Side-chain replacements in a nanobody against photosynthetic protein synthase I

The target is photosynthetic protein synthase I from Vibrionaceae, possibly a single domain of it: MKVKILVLAAALLAGLGARYAVDHFEEPKTAAVSNFALETGSSPMNLFDANDERVRVVYFGYTHCPDVCPTSLAILAASLKSLPEDTLQAIRPVFITLDPKRDTPDAAKEYAGYFHPMIEGGSGSEDTINALAKKYGVLYQVTELEDSAMEYAVDHSSYFYFLSPEGALLEKVPHTLNPNMVSDAIFRLTETATQ

The starting nanobody, numbered sequentially along its chain, is: QVQLVESGGGLVQAGGSLRLSCAASGYTSSIYLMGWFRQAPGKEREGVAAMLLKVDFPLYADSVKGRFTISRDKGKNTVYLQMDSLKPEDTATYYCAAGSGGLRPENMDQWGQGTQVTVSS

Predicted complex (target, then binder):
């Protein structure tokens, strides 16, 4: 009788212990927040930081882009100008270069700032940029330009990427000439955060 | 080939105003941006203000925001820079430029000859 009670108690404690271990060990294998070594000017960008609860509004481009990038950034800026202050405080607009060879962290920061003071500009190593672009399916190619001061162009997909603080893709908005398409996405994605 | 002609520079007292004009002529169909850059003696050429022509979007350097206004006349391929509340630090040669991208000298394909703006204290 005493041995049977000890065996049952041991089995119960082992079951509770296994349940406790499962509960405490399953949670922390977070999909790693991929912190990319990005810089803005002379400072780390820290794009993915769970303590910064703002939605990231990310545009991938480059400073030598002739048309689509400056047009997209102008549309983003127009959307920002139309937003109420509490909504603006819930987002983090960011330009990331796909051309780190020509676009230093200082160059990317300066370029983004021409469009709107809230837009951060970031750069990093070629390996960092390639890894970041691959994560979000940003397709881009370098094309040599004969007899051009630009020397080469970067062909790329043109979307606004809405990212969680942890780097999850929440929504993509394609290149548009309508600022309302961007501002409507911002409102959809920040309503819960402001409530 | 595009040709750029600036006008409107001169001497003005601090707090005064000037208006620069830049007219583009020739083969203009591939110009995405027109604007002004400036160079003071001993300094690098820097962006001042430009217009993204496709969307009529103005770009400004931080040092001139609120004081300078860029505008355009689509019918005449002309951009204007209204410079108000001028400071001695605004003294420079002002160059009209045409090109692409943003407010960056290395993205410009064509440059005007420059016009002097001198702001006396």
């Amino acid at each position: 009788m005493k041995v049977k009670i000890l065996v049952l108690a041991a089995a119960l404690l082992a079951g509770l212990g296994a349940r406790y271990a499962v509960d405490h060990f399953e949670e922390p294998k977070t999909a790693a927040v991929s912190n990319f070594a990005l810089e803005t000017g002379s400072s780390p960008m820290n794009l993915f930081d769970a303590n910064d609860e703002r939605v990231r509004v990310v545009y991938f481009g480059y400073t030598h882009c002739p048309d689509v990038c400056p047009t997209s950034l102008a549309i983003l800026a127009a959307s920002l100008k139309s937003l109420p202050e509490d909504t603006l405080q819930a987002i983090r607009p960011v330009f990331i270069t796909l051309d780190p060879k020509r676009d230093t962290p200082d160059a990317a920061k300066e370029y983004a700032g021409y469009f709107h003071p809230m837009i951060e500009g970031g750069s990093g190593s070629e390996d960092t940029i390639n890894a970041l672009a691959k994560k979000y399916g940003v397709l881009y190619q370098v094309t040599e330009l004969e007899d051009s001061a630009m020397e080469y162009a970067v062909d790329h997909s043109s979307y606004f990427y809405f990212l969680s603080p942890e780097g999850a893709l929440l929504e993509k908005v394609p290149h548009t000439l309508n600022p309302n398409m961007v501002s409507d996405a911002i409102f959809r994605l920040t309503e819960t955060a402001t409530q | 080939q595009v040709q750029l002609v600036e006008s409107g520079g001169g001497l003005v007292q601090a707090g005064g105003s000037l208006r620069l004009s830049c007219a583009a002529s020739g083969y203009t169909s591939s110009i995405y941006l027109m604007g002004w850059f400036r160079q003071a003696p001993g300094k690098e050429r820097e962006g001042v203000a430009a217009m993204l022509l496709k969307v009529d979007f103005p770009l400004y350097a931080d040092s001139v925001k609120g004081r300078f206004t860029i505008s355009r006349d689509k019918g005449k391929n002309t951009v204007y820079l209204q410079m108000d509340s001028l400071k001695p630090e605004d003294t420079a040669t002002y160059y009209c430029a045409a090109g692409s991208g943003g407010l960056r000298p290395e993205n410009m394909d064509q440059w005007g000859q420059g016009t002097q703006v001198t702001v006396s204290s």

All structures here are computed, so read every effect on binding as a prediction, not a measurement.

Trial 1 makes the replacement L103D in the nanobody's CDR3, where leucine rests against target Y114 and hydrogen-bonds to it through the backbone. Predicted affinity is far lower, and the starting design remains the template. No reliable pose emerges, probably because a charged carboxylate is a poor partner for an aromatic face.

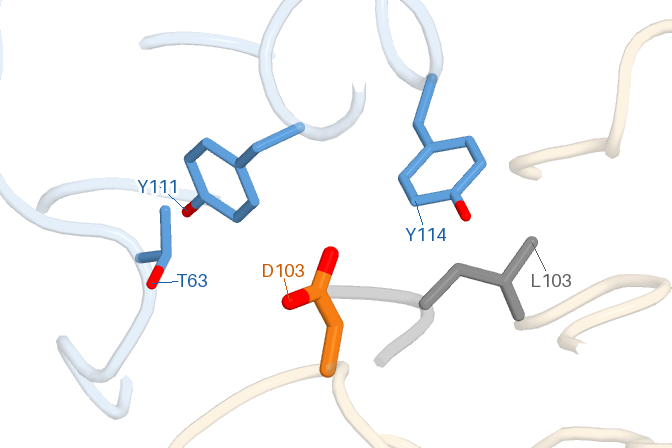
L103D, overlaid on the earlier pose, near target T63, Y111 and Y114, with the old side chain gray, the new one orange and target residues blue. The close-ups each come from a single predicted structure, whose polar contacts are dashed; the description keeps to bonds found in a majority of the models.

Trial 2, L52A, shortens a CDR2 leucine that lies against target P70. This gives much lower predicted affinity, and the template stands. The binder cannot be placed with confidence, which suggests that alanine is too small to cover the proline ring.

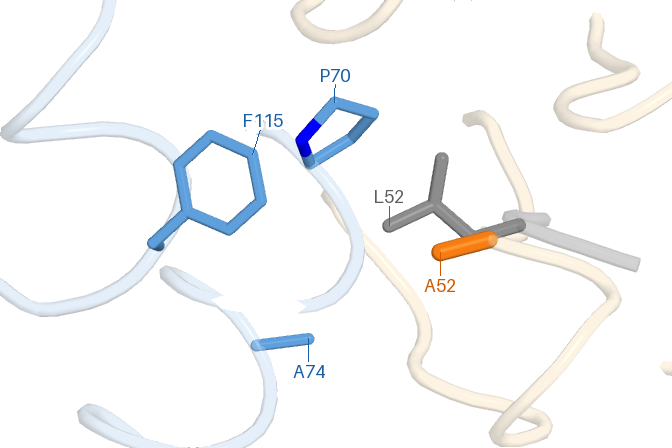
L52A with target P70, A74 and F115.

Trial 3 is R104K. This CDR3 arginine contacts target T63 and A107 and forms a salt bridge with E110. Predicted affinity is about unchanged, so arginine stays. Lysine only grazes T63, and the hydrogen bonds from binder L103 to target Y114 and binder N107 to target H64 disappear. The contacts do not explain why these losses cost so little.

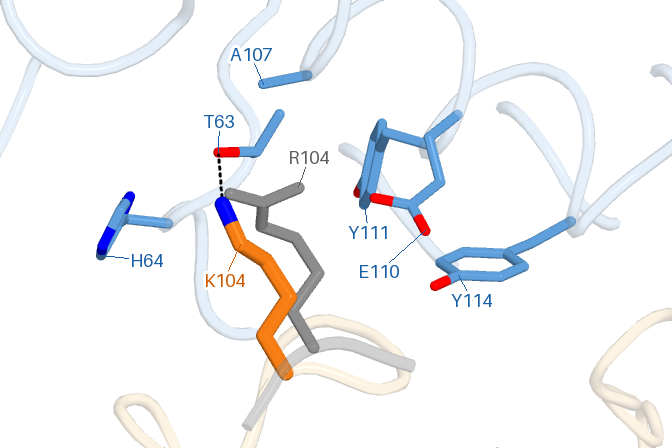
R104K with target T63, H64, A107, E110, Y111 and Y114.

In trial 4, G101D adds a side chain to a CDR3 glycine that brushes target T63, C65, P66 and P70. Predicted affinity is far lower, and glycine is kept. The model finds no dependable pose. The loop may run too close to the target here to accommodate a side chain, especially a charged one.

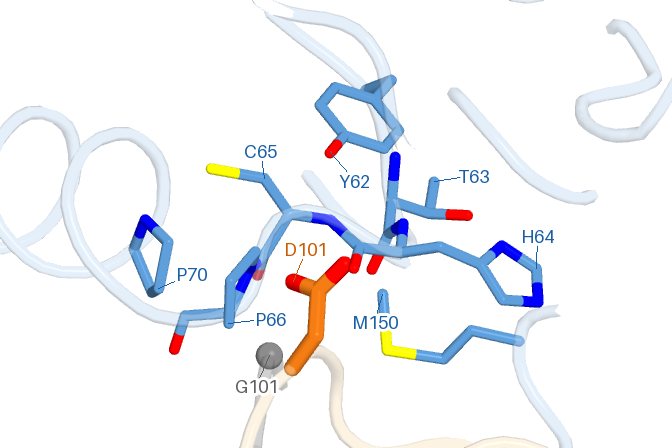
G101D, overlaid on the earlier pose, near target T63, C65, P66 and P70.

Trial 5, K54V, replaces the CDR2 lysine that forms a salt bridge with target D67. The result is much lower predicted affinity, leaving the template as it is. The pose becomes uncertain, plausibly because short, neutral valine cannot pair with the aspartate.

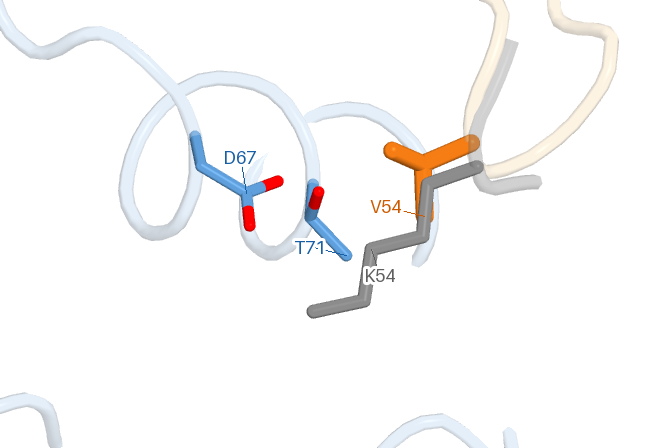
K54V with target D67 and T71.

Trial 6 combines K54M, at that same salt bridge, with S100L, at a CDR3 serine touching target P66. Predicted affinity is again far lower, and neither replacement is kept. There is no trustworthy pose. Methionine has roughly lysine's length without its charge, so losing the salt bridge could be enough, though the leucine may contribute.

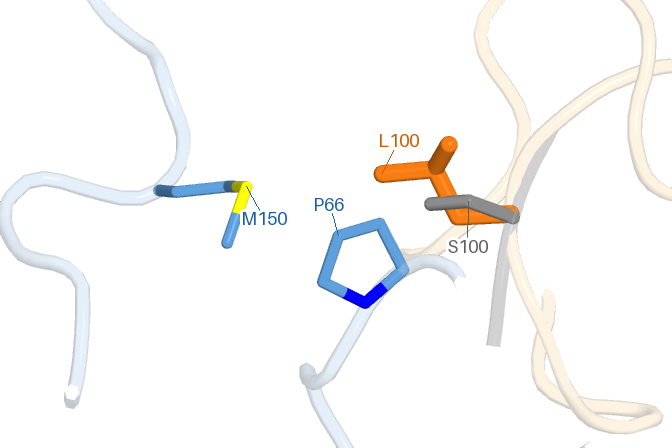
S100L with target P66 and M150.

Trial 7 pairs Y32R with L52G. The CDR1 tyrosine lies against target P66 and D67, and the leucine against P70. With both replaced, predicted affinity is far lower, and the template is unchanged. No convincing complex forms. Each replacement removes a nonpolar surface from a proline, but their effects cannot be separated.

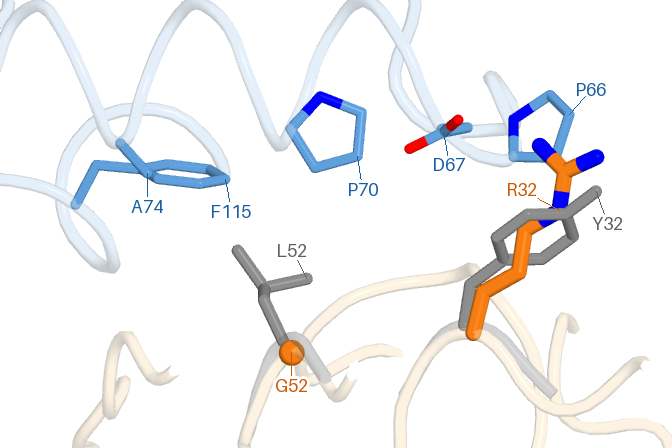
Y32R and L52G, overlaid on the earlier pose, near target P66, D67 and P70.

Trial 8, G102A, adds a methyl group to a CDR3 glycine in faint contact with target Y111. Predicted affinity is higher, and this variant becomes the template. Alanine now packs against Y111, and binder K54 reaches target L177, although binder L103 and N107 lose hydrogen bonds. The methyl likely fills a small gap beside the ring and may also stiffen the loop.

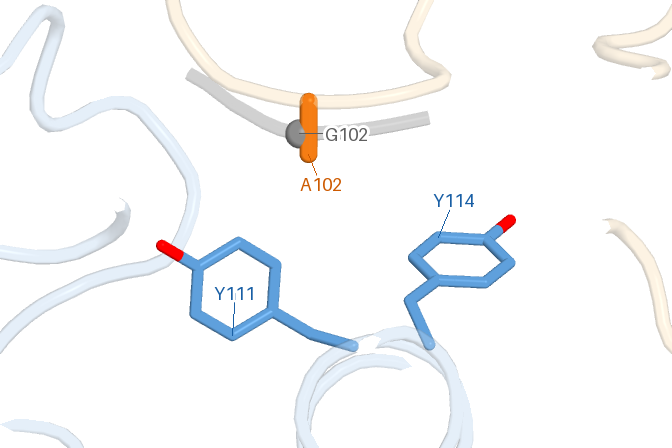
G102A with target Y111 and Y114.

Trial 9 tries L52H at the leucine touching target P70. Far lower predicted affinity follows, so leucine stays. The binder has no well-defined placement. A flat, polar imidazole probably fits this nonpolar spot poorly.

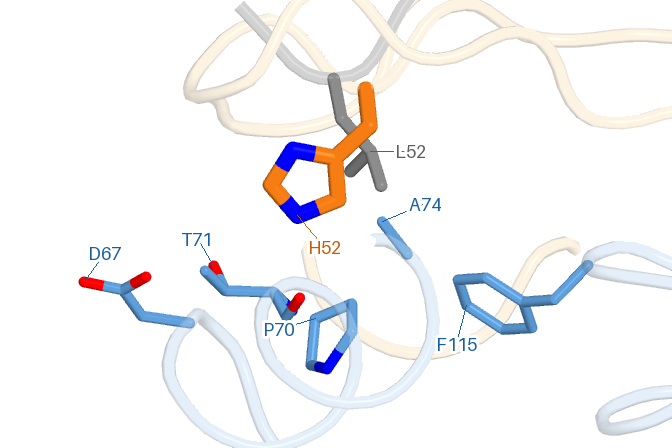
L52H with target D67, P70, T71, A74 and F115.

Trial 10, S100R, lengthens the serine beside target P66. Predicted affinity is essentially the same, and the template keeps serine. Arginine retains P66 and reaches target M150, while binder R104 and N107 gain hydrogen bonds to target T63. The position seems to have room for a long side chain, but more contacts need not mean higher predicted affinity.

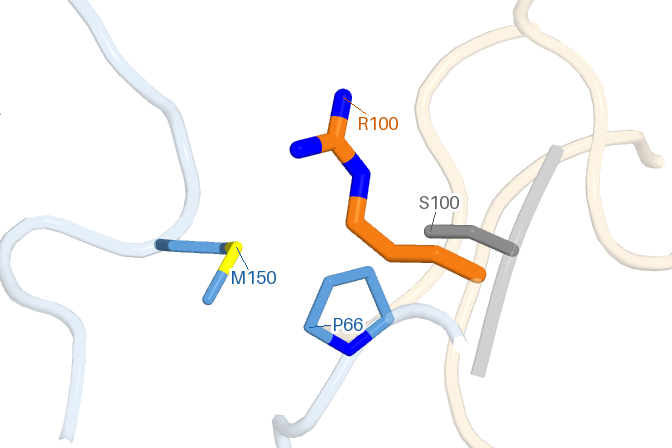
S100R with target P66 and M150.

Trial 11 joins F57L and A102R. The CDR2 phenylalanine lies on target A74, A77 and F115, and the alanine on Y111. Predicted affinity is much lower, and both are dropped. The nanobody adopts a different pose, in which neither new residue holds a stable contact. Arginine may overfill the space by Y111, or leucine may cover too little of the helical surface.

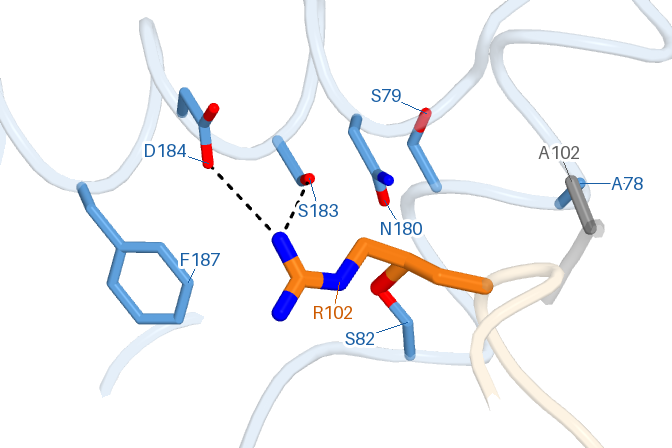
A102R, with the old binder overlaid on the new pose, near target A78, S79, S82, N180, S183, D184 and F187.

Trial 12 is R104Q, at an arginine that in the current template rests on target T63. Predicted affinity is far lower, and arginine remains. The pose is no longer reliable. Since lysine was tolerated earlier, positive charge near target E110 may matter even when no salt bridge is modelled.

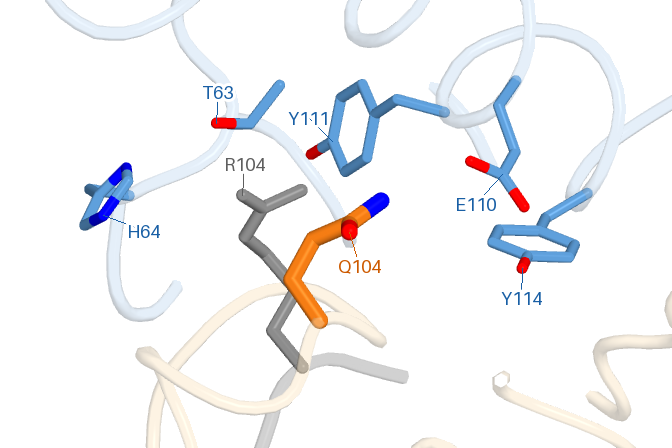
R104Q with target T63, H64, E110, Y111 and Y114.

Trial 13 makes L52V and K54R together. The leucine touches target P70, while the lysine pairs with D67 and contacts L177. Predicted affinity is higher, making this the new template. Valine touches both P70 and A74, and arginine keeps the salt bridge. CDR3 also shifts its contacts: S100 trades target P66 for H64, G101 forms a backbone hydrogen bond with target T63, and A102 gains target F115. Binder F57 loses F115, and binder L59 loses target Y114. Both replacements conserve their position's chemistry and may seat the loops better, but neither can be credited alone.

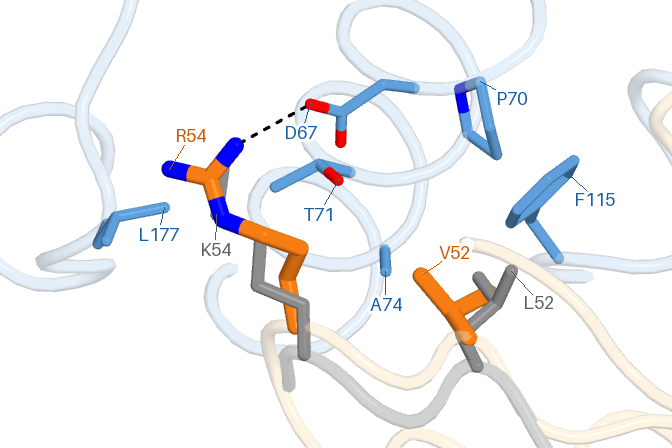
L52V and K54R with target D67, P70, T71, A74, F115 and L177.

Trial 14, Y32L, replaces the tyrosine lying on target P66 and D67. Predicted affinity is far lower, so the template holds. Leucine touches the same two residues, but binder S100 moves back from target H64 to P66, and binder G101 and N107 each lose a hydrogen bond to target T63. The broad aromatic ring may help hold CDR3 in register.

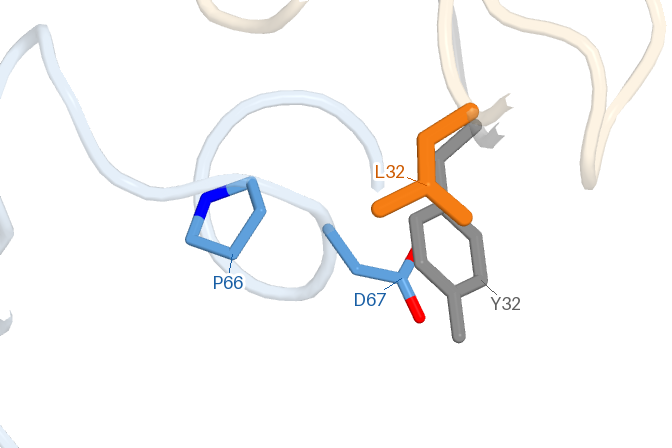
Y32L with target P66 and D67.

Trial 15 combines F57V with G101Y. The phenylalanine now covers target A74, A77 and A78, and the glycine bonds backbone to backbone with T63. The pair has much lower predicted affinity and is discarded. No credible pose is found. Crowding at binder position 101 would agree with G101D, though the smaller side chain at 57 could also be responsible.

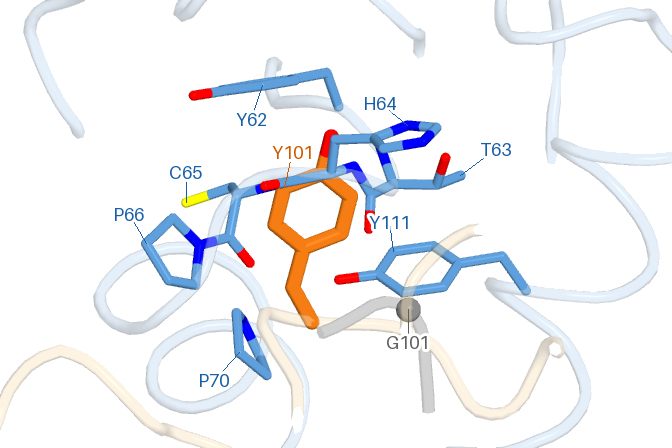
G101Y, overlaid on the earlier pose, near target T63, C65, P66, P70 and Y111.

In trial 16, V52N replaces the valine against target P70 and A74. Predicted affinity is far lower, and valine stays. Asparagine only skims target P70 and T71. Despite some new contacts elsewhere, binder G101 loses its bond to target T63 and binder A102 leaves target Y114. With alanine and histidine also faring poorly, this site appears to need a medium-sized nonpolar side chain.

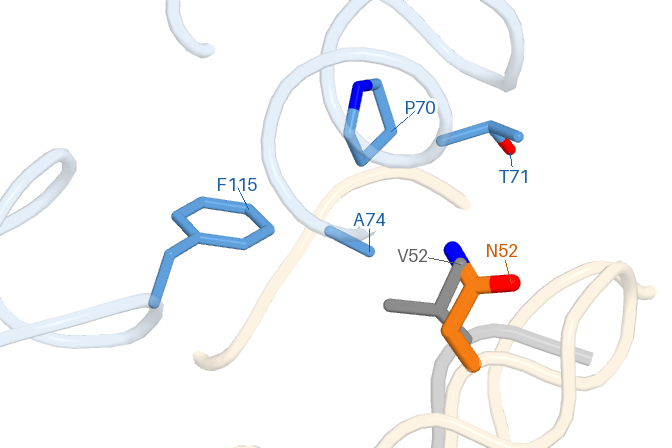
V52N with target P70, T71, A74 and F115.

Trial 17 repeats R104K on the current template, where arginine hydrogen-bonds to target T63, contacts A107, E110 and Y111, and forms a salt bridge with E110. This time predicted affinity is lower, and arginine is retained. Lysine keeps only the salt bridge, and binder G101 loses its bond to T63. Arginine's wide guanidinium group probably does more in this arrangement, so a replacement that is neutral in one template can be costly in another.

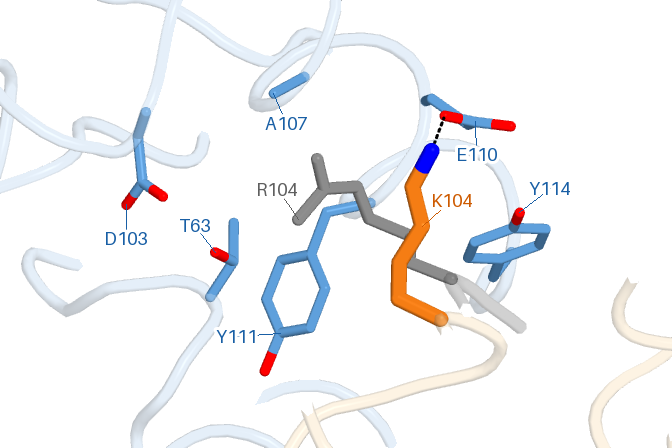
R104K with target T63, A107, E110, Y111 and Y114.

Trial 18, N107F, replaces a CDR3 asparagine that touches and hydrogen-bonds to target T63 and H64. Predicted affinity is far lower, and the template is unchanged. Phenylalanine contacts both residues and target M150, but the asparagine's hydrogen bonds are gone, and binder V52 lifts away from target P70 and A74. The bulky ring likely displaces the binder while removing a polar anchor.

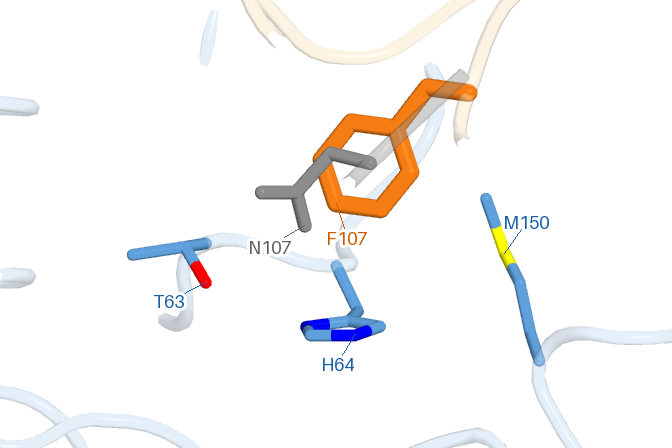
N107F with target T63, H64 and M150.

The best design overall is the template from trial 13, carrying L52V, K54R and G102A. Its modelled interface is confident, and its predicted affinity is far higher than that of the starting nanobody.

Its sequence is: QVQLVESGGGLVQAGGSLRLSCAASGYTSSIYLMGWFRQAPGKEREGVAAMVLRVDFPLYADSVKGRFTISRDKGKNTVYLQMDSLKPEDTATYYCAAGSGALRPENMDQWGQGTQVTVSS

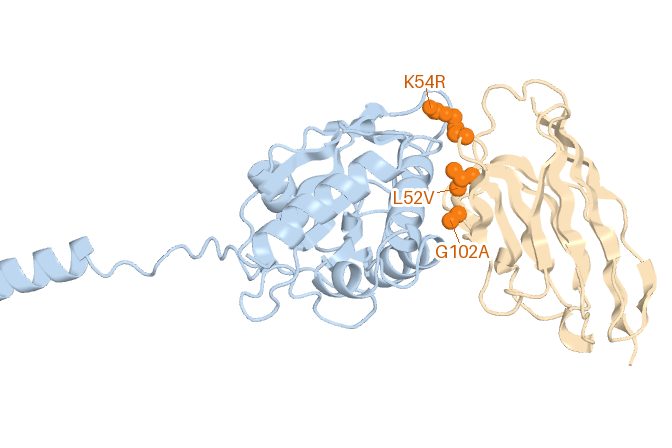
The final complex, with the target pale blue, the nanobody pale orange and the side chains that differ from the start as orange spheres.

Against this target's helical surface, the predictions favor closely fitted nonpolar side chains. These are valine or leucine at binder position 52 against target P70, alanine at 102 against Y111, Y114 and F115, and leucine at 103 against Y114. Binder F57 covers target A74, A77 and A78, although it is only ever replaced alongside another residue.

Along the target loop from T63 to D67, the predictions favor tyrosine at binder position 32, glycine at 101 for a close backbone approach, and asparagine at 107 for hydrogen bonds. Position 100 accepts serine or, in the template tested, arginine. Two positive binder residues complete the interface: lysine or arginine at 54 facing target D67, and preferably arginine at 104 facing target E110.

The modelled results argue against neutralizing either charge, placing polar or very small side chains at 52, putting an acid at 103, or adding bulk at 101 or 107. They favor small changes that improve the fit while preserving each position's chemistry.